Tuning a nanobody against a DUF2171 protein

The target is a DUF2171 domain-containing protein from Myxococcota. The site is an alanine-rich helical stretch that ends in polar and charged residues, together with the loops beside it.

Target sequence: MAFHVQVGDQLFLEEGGEEIGAVRKVANDHLVVYVEAAGDFVVPGPWVRAAHDGKVVLDPAKVDASFLAAAAGAHERESEEAHRGEA

Starting nanobody: EVQLVESGGGLVQPGRSLTLSCAASGSISSNNVMGWYRQAPGKQRELVAAIYRRLTAYADSVKGRFTISRDNAKNSIYLQMNSLRPEDTALYYCARWRRGSGVPAYWGQGTQVTVSS

A model of the two together, with the target as the first chain:
Amino acid sequence: MAFHVQVGDQLFLEEGGEEIGAVRKVANDHLVVYVEAAGDFVVPGPWVRAAHDGKVVLDPAKVDASFLAAAAGAHERESEEAHRGEA
Amino acid sequence: EVQLVESGGGLVQPGRSLTLSCAASGSISSNNVMGWYRQAPGKQRELVAAIYRRLTAYADSVKGRFTISRDNAKNSIYLQMNSLRPEDTALYYCARWRRGSGVPAYWGQGTQVTVSS
């Protein structure tokens, strides 16, 4: 993986999405990230689609089921306000 | 508020297919995370597939063999299980996440899948 990633970079599930968390640790072949309301996850290097300008963008086609569920939960607090999707 | 009822489990031979269904009694939307868990005797419960809007994701052990889908008109999700193996034997649960939560809030009773010669 040849991305320049720093601790504290903002984390995004997909291009054009909302921030879901932040990078906590950077290792050679993976990241440890914090996902809001869900805690820490290991993100393998292959899940990263892009990293620039203090942001890390993942490829949603590569994440596993646990990560998708956590990221969607974090995303819902901001997106659902505009749609009145509370039920 | 939401009740989940699974169906479609059974006894099948290795290499065969099954489709599980999960009907929800309350209103659901594509903005809800839903998924399928499984638990074999003596093992930890494992999330095998999840769906959120148009996105789907799978556990590595089932990727390429299982497919999750949603039919909003029927308030249902499905799990198509192909190329079944003895290791897929488990009680399969439908689950729905509560808004703003990283863990499921609603569970079905489960449907048994047994893959054996």

Numbering runs sequentially along each chain, not by an antibody scheme. Every structure and outcome here comes from comparing predicted complexes, with nothing measured.

In the starting model, binder L47 and A50 rest on target A65, W97 on target A69, and V33 on target A69 and A72. In CDR2, Y52 lies against target A72 and hydrogen-bonds to target H75, while L55 and A57 flank target L68. Each variant is compared with the incumbent, the best design so far.

Y58S, in CDR2, leaves predicted affinity about the same. Tyrosine and serine both only graze target D64 and A65, so the ring seems to contribute little. The starting design remains the incumbent.

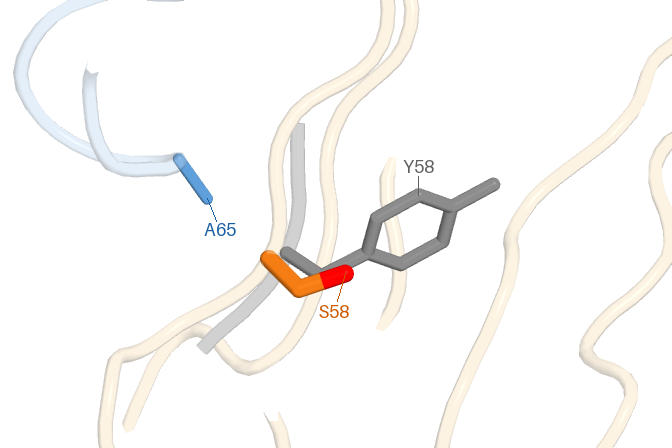
Y58S near target A65, with the old side chain gray, the new one orange and target residues blue. Throughout, dashed lines are the polar contacts of just the one model drawn; the text follows the consensus of the predictions, so the two can differ.

A50D, also in CDR2, is strongly disfavored by the calculation. The alanine sits against target A65, and the variant cannot be placed reliably. A plausible reason is the cost of burying a charge against a nonpolar surface.

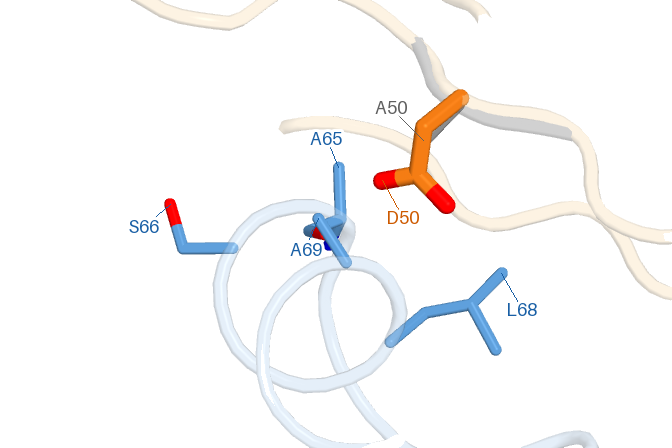
A50D, laid onto the earlier design's pose, with target A65, S66, L68 and A69.

With V33L in CDR1, predicted affinity decreases. Valine fits against target A69 and A72. The longer leucine may crowd the helix, though its modelled position is too uncertain to tell.

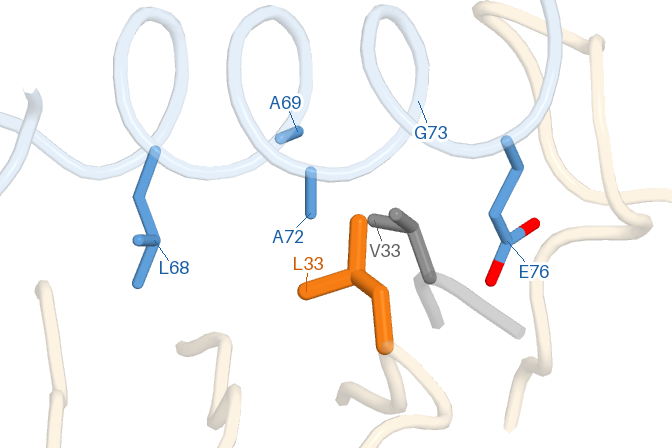
V33L with target L68, A69, A72, G73 and E76.

Pairing R54G in CDR2 with G102I in CDR3 has a negative predicted effect. Beforehand, R54 has no stable contact and G102 only brushes target A37 and A38. The variant has no dependable pose, and this comparison cannot separate the changes.

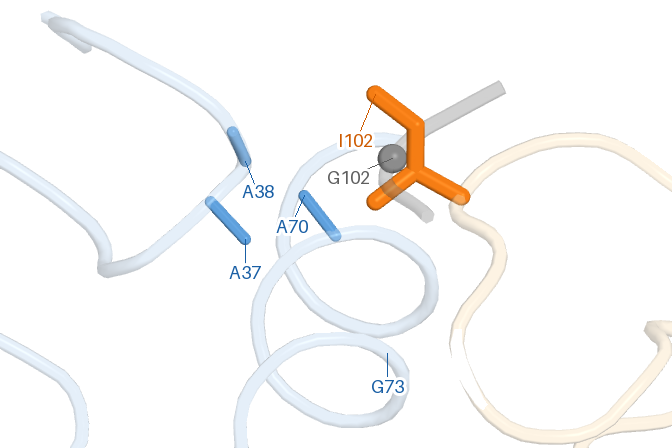
G102I with target A37, A38, A70 and G73.

G102I alone sharply decreases predicted affinity, so it is harmful without R54G. Again no clear binding geometry emerges. Glycine's faint contacts do not explain the loss, but the loop may need its flexibility or small size.

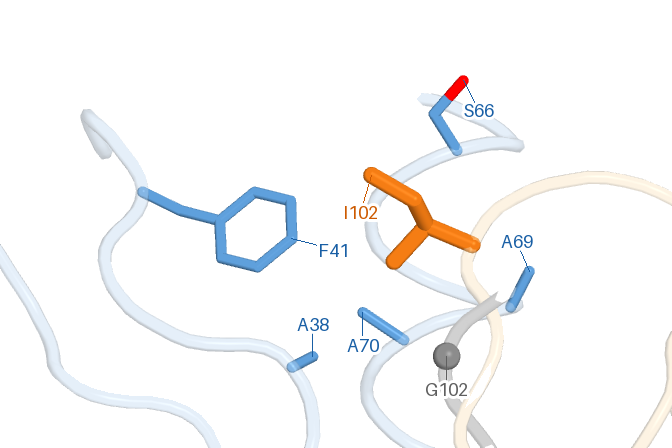
G102I with target A38, F41, S66, A69 and A70.

The calculation is indifferent to Y58F. The ring still skims target D64 and A65, and now V63, while binder K63 gains a hydrogen bond to the backbone of target K62. The hydroxyl looks dispensable.

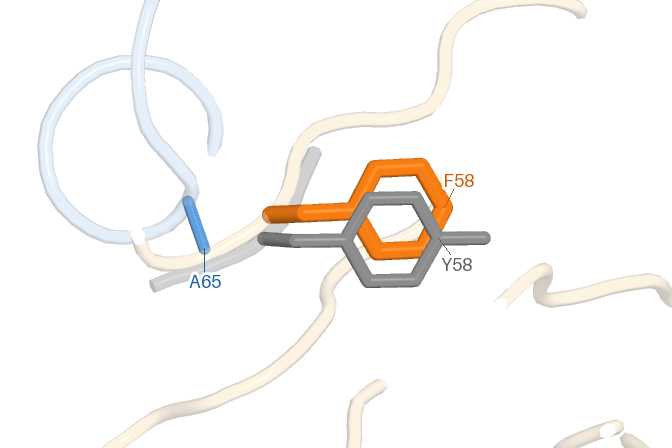
Y58F beside target A65.

N31H in CDR1, together with Y52Q, has a strongly negative predicted effect. N31 hardly reaches target E76, whereas Y52 engages target A72 and H75. That makes the lost tyrosine the likelier cause, but the changes come together and the resulting pose is unreliable.

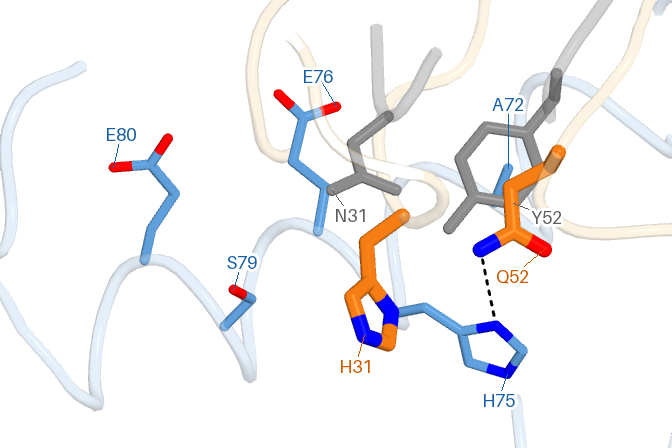
N31H and Y52Q with target A72, H75, E76, S79 and E80.

N31D makes no appreciable difference to predicted affinity. Like asparagine, aspartate stays at the fringe of target E76. Binder Y58 and K63 gain hydrogen bonds to the target backbone at A65 and K62, while binder A57 loses its packing with target A65. Nothing has yet been carried forward.

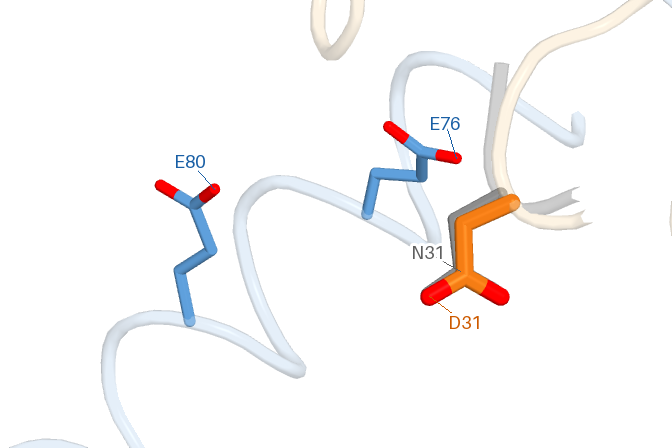
N31D with target E76 and E80.

With R54G and T56A, both in CDR2, predicted affinity increases, and this variant becomes the incumbent. Position 54 still has no stable contact, and position 56 goes from grazing target L68 to grazing both P60 and L68. Binder Y58 gains a backbone-to-backbone hydrogen bond with target A65. Smaller residues may let the loop settle against the helix, but neither change can be credited alone, and the same bond appears with N31D without benefit.

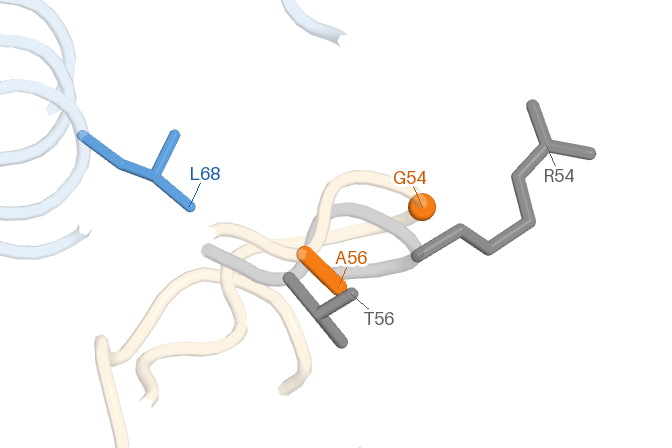
R54G and T56A with target L68.

G102I, on this new incumbent, is strongly disfavored by the calculation and is dropped. Where glycine has no lasting contact, isoleucine presses against target A38 and A70, and binder R99 gains a salt bridge to target E80. These added contacts do not explain the loss. A bulky, branched residue may strain CDR3.

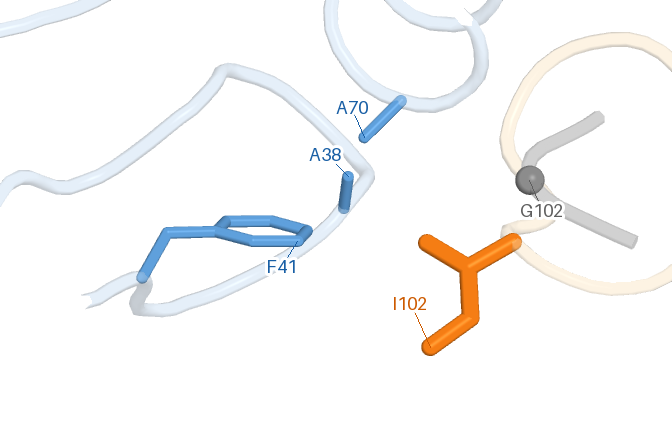
G102I with target A38, F41 and A70.

Y58S, now alongside G54 and A56, has a positive predicted effect and joins the incumbent. Serine keeps the backbone hydrogen bond with target A65, and the gains lie elsewhere: binder N31 and Y52 close against target E76, and binder R53 forms a salt bridge with it. Binder A57 lets go of target V63. Removing the ring may let the nanobody shift along the helix. Since Y58S is neutral in the starting design, its value appears to depend on the neighboring changes.

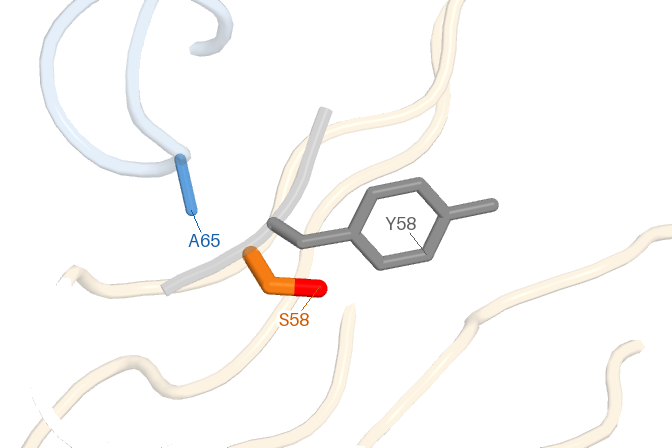
Y58S beside target A65.

Predicted affinity decreases steeply with Y52H. Tyrosine now spans target L68, A72 and E76 and hydrogen-bonds to target H75 and E76, whereas histidine retains only A72. Binder R53 trades its salt bridge for a hydrogen bond to target H75, and binder N31 and R99 lose their packing with target E76. The shorter ring probably cannot cover the nonpolar patch and reach the polar residues at once.

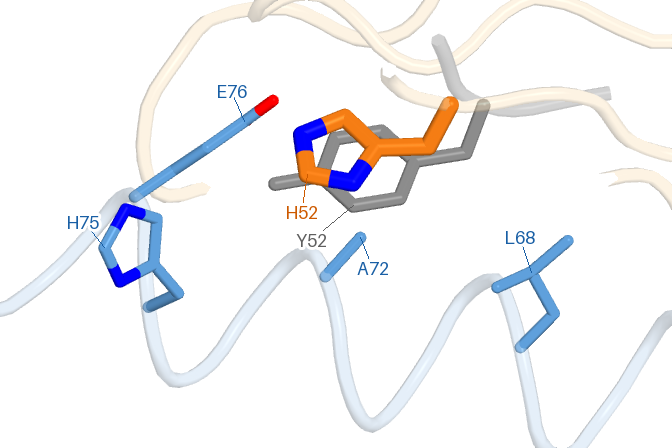
Y52H with target L68, A72, H75 and E76.

R53Q in CDR2 with G100N in CDR3 is heavily disfavored by the calculation. Glutamine gives up the salt bridge to target E76 and finds no steady partner. Asparagine leans on target R77, where glycine makes a backbone hydrogen bond. Binder Y52 also loses its bond to target H75, and binder N31 its contact with target E76. The lost charge pair is a plausible cause, but either change could contribute.

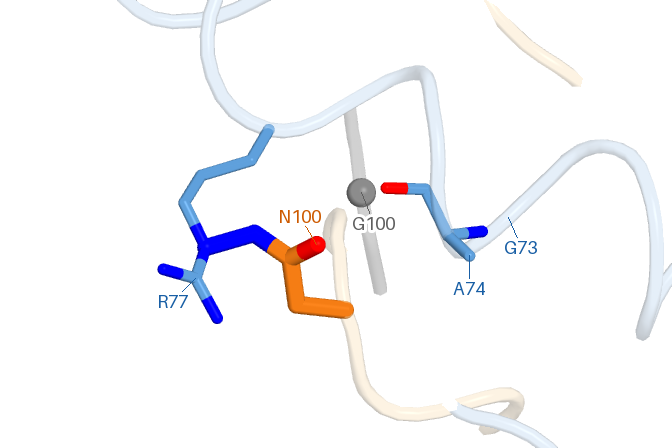
G100N with target G73, A74 and R77, the old binder laid onto the new pose.

The predicted effect of A59G, in CDR2, is neutral, and the incumbent stays. Both residues make only glancing contact with target A65, so the methyl group seems to matter little.

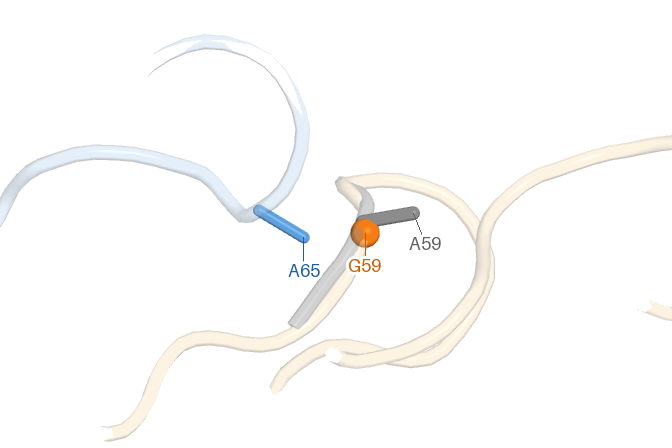
A59G near target A65.

Combining Y52F with L55K greatly decreases predicted affinity. Phenylalanine still covers target L68 and A72 but lacks the hydroxyl for hydrogen bonding, and the links to target H75 and E76 disappear. Binder N31 and R53 also release target E76, and binder G100 loses its bond to target R77. Lysine keeps leucine's contacts with target P60 and L68, reaches target L13 and forms a salt bridge with target E14. That bridge apparently cannot make up for the lost polar network, although neither change is tested alone.

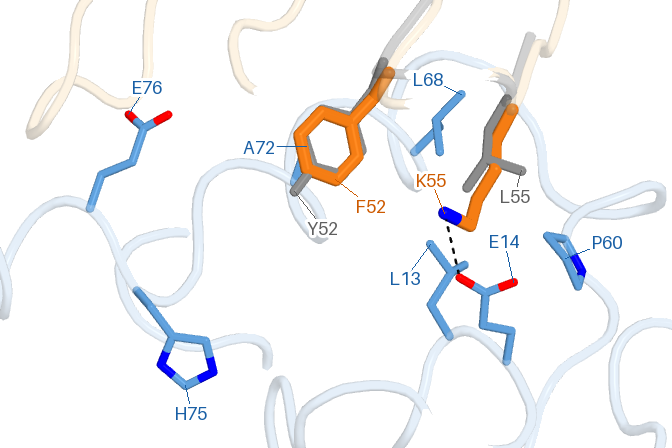
Y52F and L55K with target L13, E14, P60, L68, A72, H75 and E76.

V33I is disfavored by the calculation. In the incumbent, valine rests on target A69, and isoleucine adds target A72. The extra contact does not account for the decline, but together with V33L it suggests there is little room for another carbon.

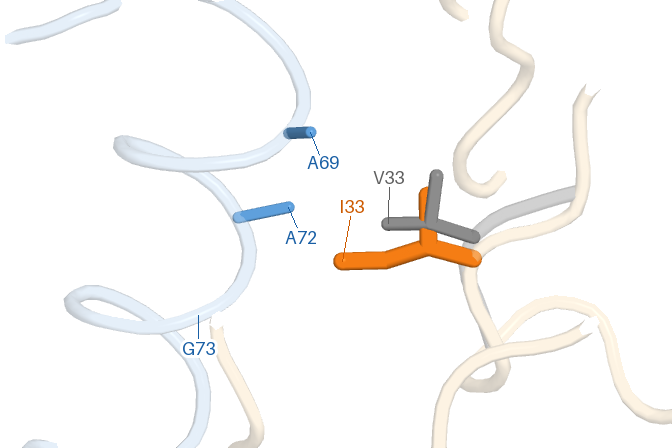
V33I with target A69, A72 and G73.

For Y52R with R53G, the predicted effect is strongly negative. The changes remove the tyrosine lying along the helix and the arginine paired with target E76, and the model finds no trustworthy placement. An arginine one position earlier does not seem to replace them.

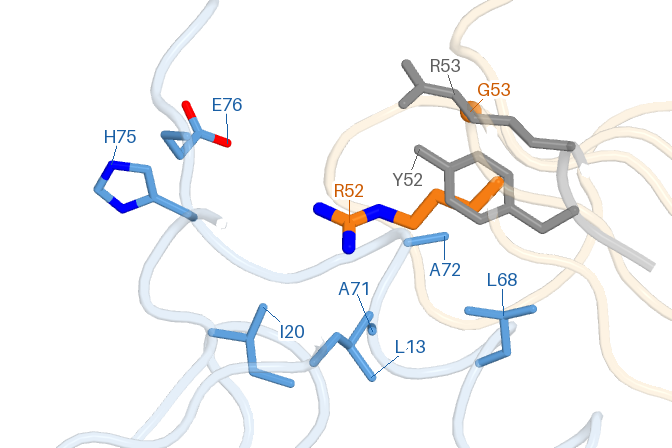
Y52R and R53G with target residues including L68, A72, H75 and E76.

The best design overall carries R54G, T56A and Y58S. The calculation favors it by a wide margin over the start, with moderate confidence in the modelled interface.

Final nanobody: EVQLVESGGGLVQPGRSLTLSCAASGSISSNNVMGWYRQAPGKQRELVAAIYRGLAASADSVKGRFTISRDNAKNSIYLQMNSLRPEDTALYYCARWRRGSGVPAYWGQGTQVTVSS

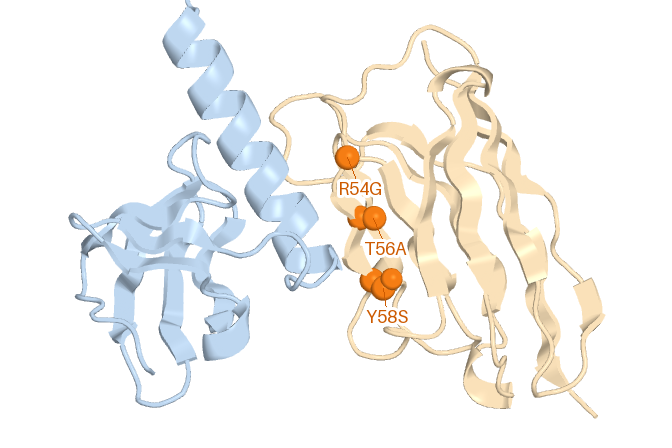
The final complex, with the target pale blue, the binder pale orange and the side chains that differ from the start as orange spheres.

The predictions favor a binder that lies close against the alanine face of the helix. Binder L47, A50 and A57 cover target A65, binder V33 and W97 cover target A69, and binder L55 meets target P60 and L68. Compact nonpolar residues fare best where alternatives are tried, with valine at 33 and alanine at 50.

At the polar end, the models favor tyrosine at binder position 52, which combines a packing ring with hydrogen bonds to target H75 and E76. Binder R53 and R99 pair with target E76, and the backbone of binder G100 holds target R77. Small residues at binder positions 54, 56 and 58 are favored in combination, with 58 bonding through its backbone.

The calculations argue against aspartate at binder position 50, larger side chains at 33, isoleucine at 102, and replacing Y52. Added contacts elsewhere do not rescue any variant that loosens the network around target E76.